Nanobody mutations against a RelE/ParE family toxin

The target is a type II toxin-antitoxin system RelE/ParE family toxin from Paenibacillaceae, possibly one domain of the full protein, and the binder is a nanobody. All structures and binding outcomes here come from computational prediction, not measurement.

Target: MDWTYSSTKKMQRLLKGLNKRAPSVYAEILNRQQRIVADPDQGYSLSGDLREFRSYDFKHQGIAIRICYVCNERDAHIVFVYCGTRENFYKDVKNYLFH

Starting nanobody: QVQLVESGGGLVQAGGSLRLSCAASGIFFRFASMAWYRQDPGKQRALVARITKSGRTTYDDSVKGRFTISRDNAKNTVHLQMNSLKPEDTAVYYCNADDNREAEEYWGQGTQVTVSS

Modelled complex:
Amino acid sequence: MDWTYSSTKKMQRLLKGLNKRAPSVYAEILNRQQRIVADPDQGYSLSGDLREFRSYDFKHQGIAIRICYVCNERDAHIVFVYCGTRENFYKDVKNYLFH
Amino acid sequence: QVQLVESGGGLVQAGGSLRLSCAASGIFFRFASMAWYRQDPGKQRALVARITKSGRTTYDDSVKGRFTISRDNAKNTVHLQMNSLKPEDTAVYYCNADDNREAEEYWGQGTQVTVSS
């Protein structure tokens, strides 16, 4: 099954900022997005209020990075909604995912 | 301590078959995505095949229809059945584990596959 993908406007802004601020992190996030697009089951479902979201976590230079996305299984389409450190995810989740 | 140990490499004639095995320890195997990568001298490692924790597979176009990746969660092993081997399949093959929940990725030491004409 071939998955298509898109990014929210907030995700696009996060990626743009990372490309300027931390280009090696940006490059690795793009690389890991391709793993997710190949099969989104590689991430895991979040719990509670976030249960519609999946997370794919990896380390880059010792720092845990999180990519969050939503899968539409019927349309085989992925929407990327967040990228950043795992630590900052819990600080910022309401700002990025619900507003 | 996580260990990935490859076996099953060797020398084979073109058109022949090999079965690579990778035994994993020290990880929650059934939650990991497993893969085989290859490395040619002077090049970066390239994906050959991946099998996710749910059993979905992805193959490099050059090996589709000839190679089959599989996993045995009871034995914590991943396999690569390599059929219709060609000289261009010659490389060092590495087992890879992507333990997403721990945000960790692990590699084996590699096994040589050599296909003679």

Residues are numbered sequentially along each chain, not by an antibody scheme. The starting design sits on the target through two loops. CDR2 (Thr52, Lys53, Ser54, Arg56) meets the target stretch from Asp39 to Gly43. CDR3 lies along the target strand from Tyr56 to Lys59 and reaches target Tyr44, while its Asp98 and Glu105 face target Arg32 and Arg35 on a helix. Mutations always refer to the nanobody, and each mutant is built on and compared with the best design so far.

1. S54T + N100D. In CDR2, Ser54 hydrogen-bonds to target Asp41. In CDR3, Asn100 lies against target Tyr44, Tyr56 and Asp57 and hydrogen-bonds to the Asp57 backbone. Predicted binding is greatly reduced, and the mutant cannot be placed reliably. Aspartate lacks the amide donor of asparagine and would bring a negative charge near Asp57, though Thr54 may share the blame.

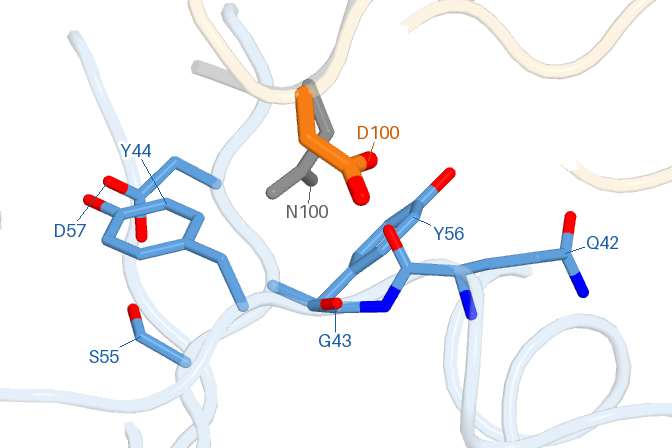
N100D laid onto the earlier design's pose, with the old side chain in gray, the new one in orange and target residues, including Tyr44, Tyr56 and Asp57, in blue. Each close-up shows one of several predicted models, with close polar atoms joined by dashes; the text follows the consensus of the predictions, so the two can differ.

2. K53H + S54P. Lys53 hydrogen-bonds to the backbone of target Asp41 and Gly43, and Ser54 bonds to Asp41. This mutant is expected to be a much weaker binder, with no dependable binding geometry. Histidine has less reach than lysine, and proline has neither a hydroxyl nor a backbone NH, so either could undo these bonds.

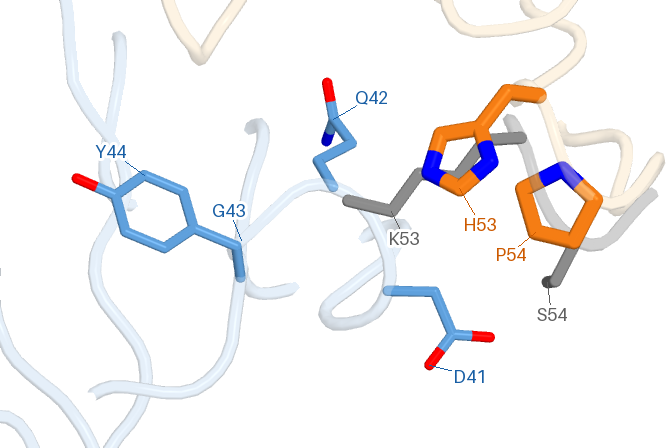
K53H + S54P beside target Asp41, Gln42, Gly43 and Tyr44.

3. A103D. Ala103 in CDR3 rests against target Asp57 and Phe58 and pairs backbone to backbone with Lys59. Predicted affinity falls steeply, and the placement becomes uncertain. A carboxylate probably fits poorly between an aromatic ring and another acid.

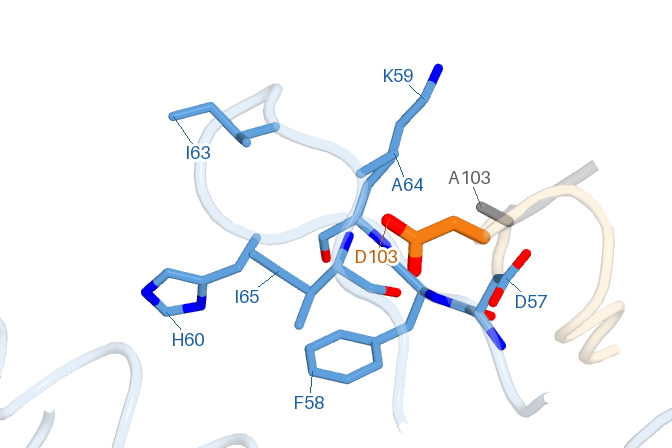
A103D laid onto the earlier design's pose, near target Asp57, Phe58 and Lys59.

4. S54P + R101I. Ser54 bonds to target Asp41, and Arg101 in CDR3 lies against target Tyr44. The result is a far poorer predicted binder with no settled position. Proline removes hydrogen-bond donors, and the shorter, branched isoleucine may not cover the ring as arginine does. The two effects cannot be separated.

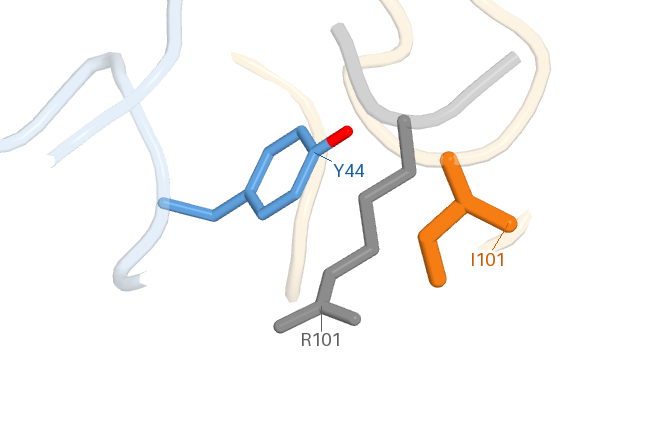
R101I laid onto the earlier design's pose, next to target Tyr44.

5. R101Y. This changes only the arginine that leans on target Tyr44. Predicted binding drops sharply, and no trustworthy complex emerges. An aromatic ring seems a poor substitute, perhaps because arginine's flexibility or positive charge matters here.

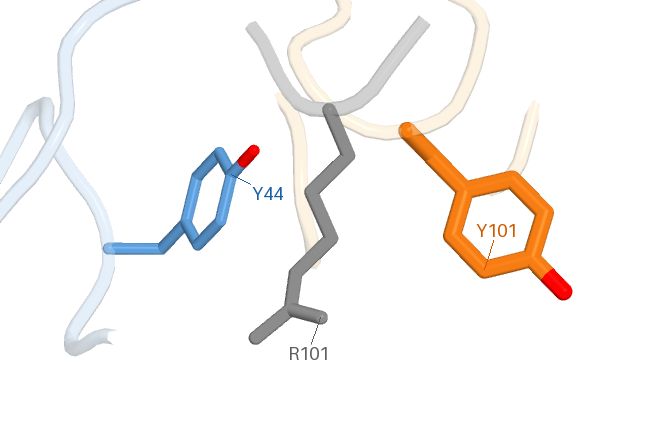
R101Y laid onto the earlier design's pose, next to target Tyr44.

6. S54R + D98E. Ser54 bonds to target Asp41, while Asp98 in CDR3 forms a salt bridge with target Arg35 and a hydrogen bond with target Tyr56. The mutant is expected to be a weaker binder, and its placement is unreliable. Glutamate preserves the charge, whereas arginine adds considerable bulk to a CDR2 turn. That makes Arg54 the likelier cause, though this is untested.

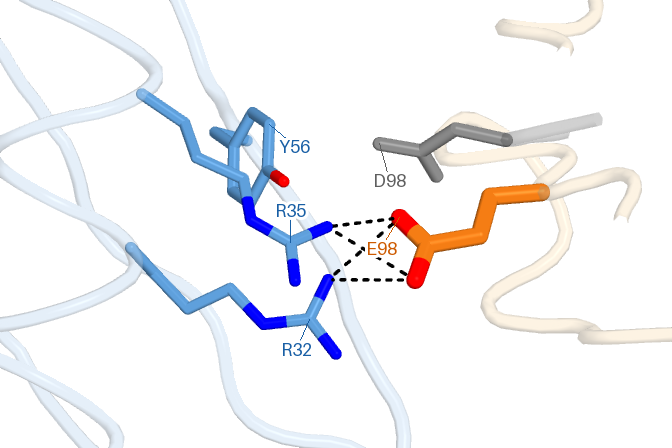
D98E with target Arg32, Arg35 and Tyr56.

7. N100D + A103P. Both Asn100 and Ala103 hydrogen-bond to the backbone of the target strand, at Asp57 and Lys59 respectively. Predicted affinity falls a long way, leaving the binding geometry unresolved. Each mutation removes a potential donor, which could loosen CDR3 from the strand.

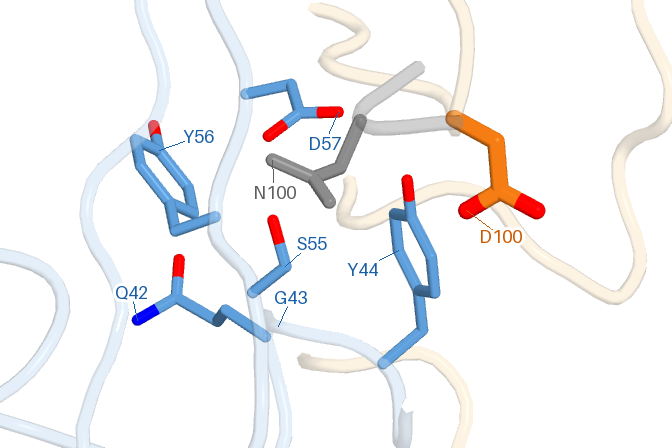
N100D laid onto the earlier design's pose, near target Tyr44, Tyr56 and Asp57.

8. S33R. Ser33 in CDR1 only grazes target Gln42. Predicted binding is much reduced, and the nanobody finds no convincing position. There may be too little room for arginine, which could also be repelled by nearby target Arg35.

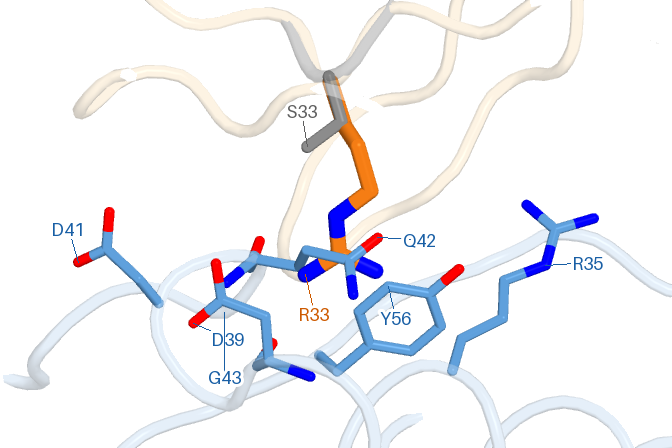
S33R laid onto the earlier design's pose, near target Arg35, Asp39 and Gln42.

9. S33T + D98E. Ser33 brushes target Gln42, and Asp98 engages target Arg35 and Tyr56. Predicted binding is improved, and this becomes the best design so far. Thr33 still makes only light contact, but Glu98 gives up the Tyr56 bond and bridges both Arg32 and Arg35, plausibly through its extra reach. Nanobody Phe31 gains contact with target Tyr44, including a backbone hydrogen bond, and Ser54 switches from target Asp41 to Asp39. Lys53 loses its bond to target Gly43. Neither mutation can take the credit alone.

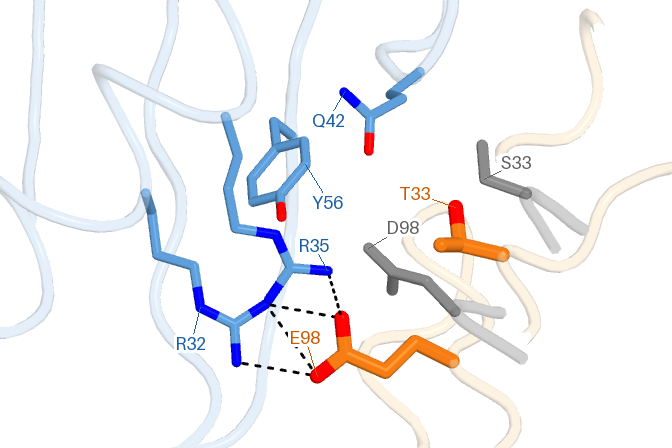
D98E + S33T with target Arg32, Arg35, Gln42 and Tyr56.

10. R101Y. The mutation is now tried with Thr33 and Glu98 present, where Arg101 still rests on target Tyr44. It gives a much poorer predicted binder. Tyr101 keeps that contact and adds a backbone hydrogen bond to target Arg86, but Phe31 leaves Tyr44 and Asn100 loses its backbone pairing with target Asp57. The rigid ring may be disturbing neighboring parts of the interface.

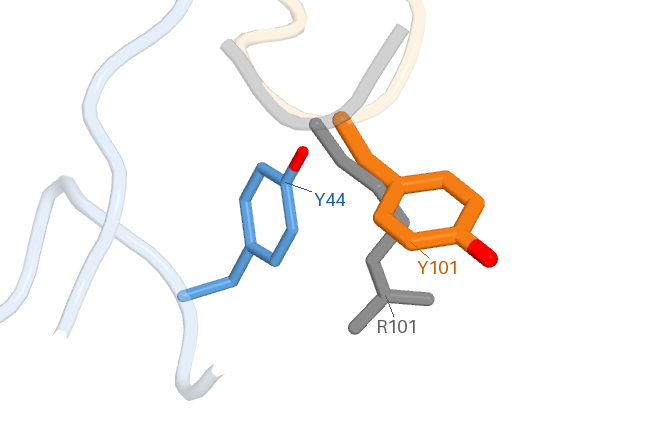
R101Y next to target Tyr44.

11. T33N. Thr33 sits at the edge of contact with target Gln42. Predicted affinity falls substantially. Asn33 presses against Gln42 and hydrogen-bonds to its backbone, yet Phe31 loses target Tyr44 and Ser54 returns from target Asp39 to Asp41. The new bond seems to come at the cost of the arrangement gained in mutant 9.

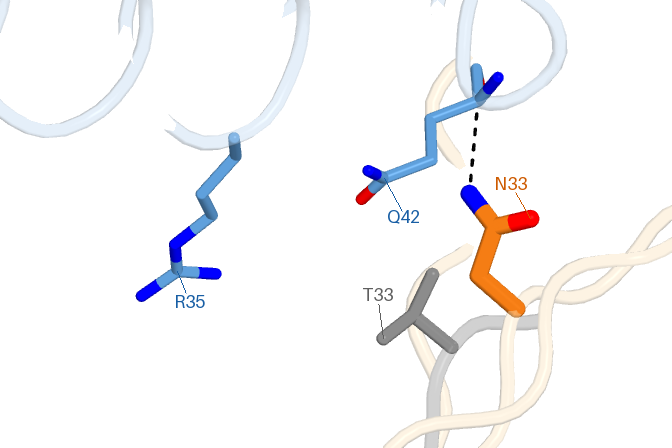
T33N with target Arg35 and Gln42.

12. D99F + E102Q. In CDR3, Asp99 scarcely reaches target Asp57, and the Glu102 backbone hydrogen-bonds to target Arg86. This pair is expected to be a far weaker binder and cannot be positioned with confidence. The old contacts explain little, although a bulky phenylalanine might reshape the loop.

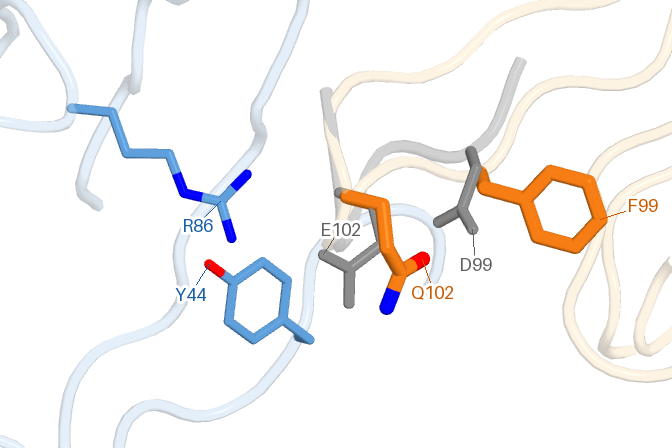
E102Q + D99F with target Tyr44 and Arg86.

13. F31L + R56V. Phe31 in CDR1 lies against target Tyr44 and bonds to it through its own backbone. Arg56 in CDR2 touches target Asp39 and bonds to the backbone of target Ala38. Predicted affinity rises, and both mutations are carried forward. Leu31 keeps the backbone bond without the ring contact, and Val56 keeps the Asp39 contact without the Ala38 bond. The contacts do not explain the gain, but they suggest that neither large side chain is needed.

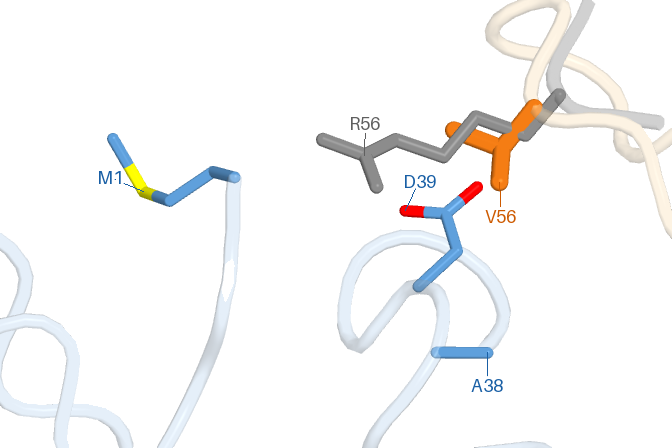
R56V with target Met1, Ala38 and Asp39.

14. T33S + E98D. These restore the starting residues where Thr33 skims target Gln42 and Glu98 bridges target Arg32 and Arg35. Predicted binding is strongly reduced. Ser33 bonds to Gln42, and Asp98 reaches both arginines and target Tyr56, so the double salt bridge alone cannot explain the advantage of Thr33 with Glu98. Leu31 and Lys53 lose their bonds to target Tyr44, and Ser54 moves back from target Asp39 to Asp41. The pair probably matters for how the whole nanobody sits.

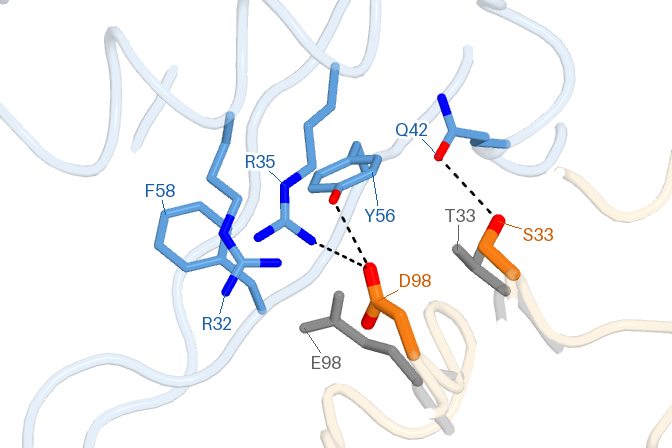
E98D + T33S with target Arg32, Arg35, Gln42 and Tyr56.

15. V56A + E98D. Val56 rests against target Asp39, and Glu98 pairs with target Arg32 and Arg35. The mutant is a much poorer predicted binder, with an uncertain placement. Both side chains get shorter. The result fits a preference for glutamate at 98, though lost contact at 56 could contribute.

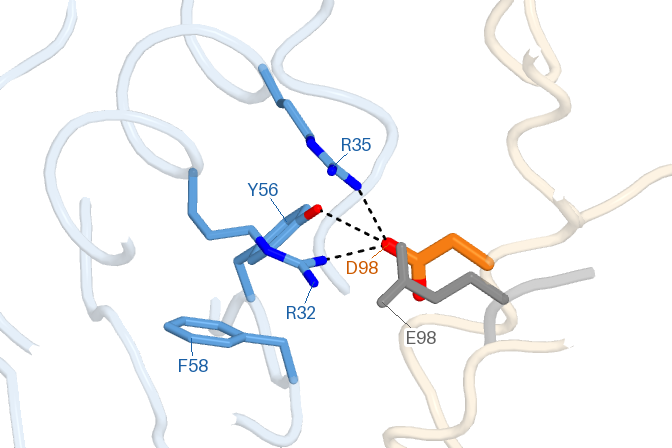
E98D with target Arg32, Arg35, Tyr56 and Phe58.

16. E98W + R101F. Glu98 holds target Arg32 and Arg35, and Arg101 lies along target Tyr44. Predicted affinity falls heavily, and no reliable complex forms in the model. Tryptophan cannot make the salt bridges, and phenylalanine may share the drawbacks of tyrosine at 101.

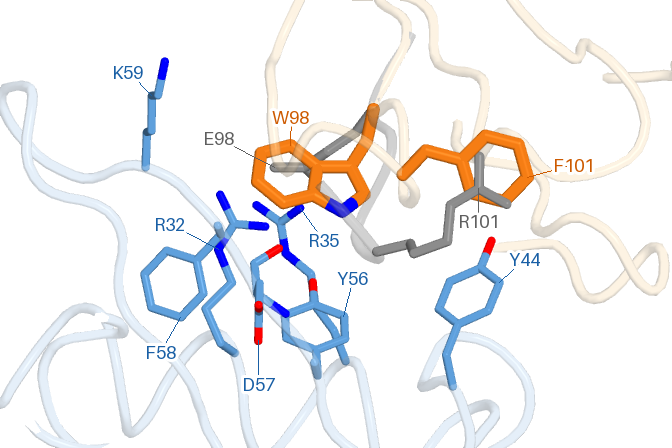
R101F + E98W laid onto the earlier design's pose, near target Arg32, Arg35 and Tyr44.

17. E102R. In the best design so far, Glu102 makes only marginal contact with target Arg86. The mutant is expected to be a stronger binder, and Arg102 is kept. Its backbone hydrogen-bonds to Arg86, while nanobody Glu104 loses a salt bridge with target Lys59. Since the new bond does not use the side chain, the benefit may come indirectly from loop shape or overall charge.

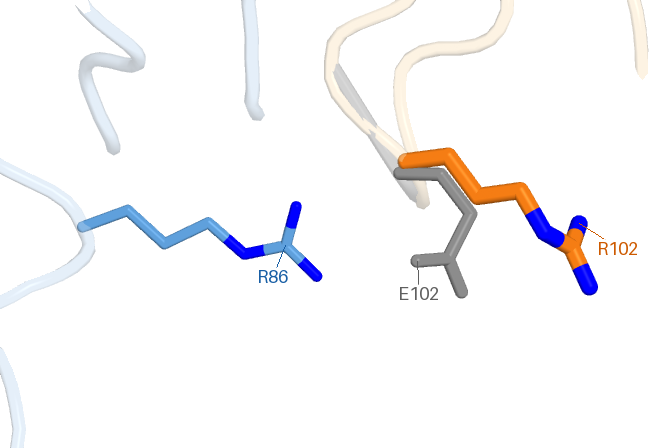
E102R next to target Arg86.

18. N100W + R101H. Asn100 touches target Tyr56 and bonds to the target Asp57 backbone through both its side chain and its own backbone. Arg101 contacts target Tyr44 and makes a backbone bond to target Arg86. Predicted binding is greatly reduced, and the pose is in doubt. Two rings probably cannot reproduce this close fit, though their separate effects are unknown.

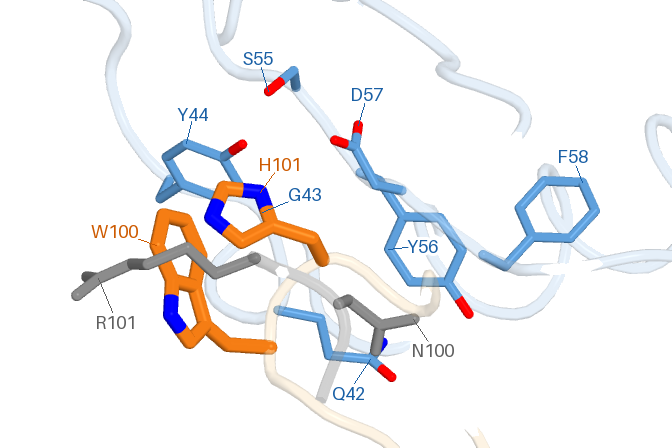
N100W + R101H laid onto the earlier design's pose, near target Tyr44, Tyr56 and Asp57.

19. D99A. Asp99 has only a glancing contact with target Asp57. Predicted affinity falls markedly. Ala99 makes no consistent contact, and neighboring Asn100 loses its backbone pairing with Asp57. Asp99 may therefore support the shape of CDR3, which would also fit mutant 12.

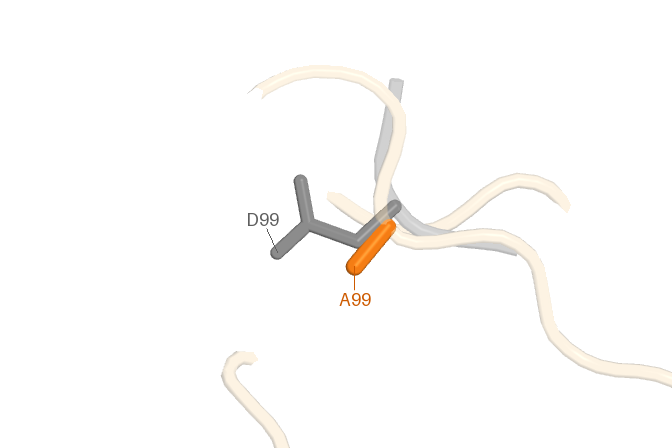
D99A, with no target residue close enough to be drawn.

The best design overall is mutant 17, carrying F31L + S33T + R56V + D98E + E102R. It is a far better predicted binder than the starting design, and its interface is modelled with confidence.

Final nanobody: QVQLVESGGGLVQAGGSLRLSCAASGIFFRLATMAWYRQDPGKQRALVARITKSGVTTYDDSVKGRFTISRDNAKNTVHLQMNSLKPEDTAVYYCNAEDNRRAEEYWGQGTQVTVSS

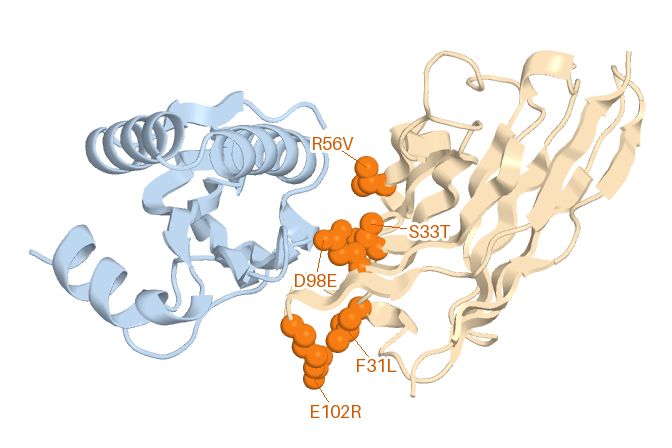
The whole final complex, with the target in pale blue, the nanobody in pale orange and the side chains that differ from the start as orange spheres.

Against this target, the predictions favor an acid at nanobody position 98 facing target Arg32 and Arg35, best as glutamate together with threonine at 33. Along the target strand they favor the amide of Asn100 bonding to the Asp57 backbone, and a small, uncharged Ala103 against Asp57 and Phe58. Arg101 suits target Tyr44, arginine is preferred to glutamate at 102 near target Arg86, and Asp99 is worth keeping despite its slight contact. In CDR2, the favored design retains the hydrogen-bond donors Thr52, Lys53 and Ser54 for target Asp39 and Asp41, although 52 was never varied and 53 and 54 changed only in pairs. Leu31 with Val56 is preferred to the larger starting residues.

The predictions disfavor tyrosine at 101, aspartate at 103, alanine at 99, and arginine or asparagine at 33. With less certainty, since these came only in pairs, they also disfavor proline at 54 or 103, aspartate at 100, and aromatic side chains from 98 to 100. An added local hydrogen bond does not ensure better predicted binding, especially when contacts with target Tyr44, Asp39 or the Asp57 backbone are lost in exchange.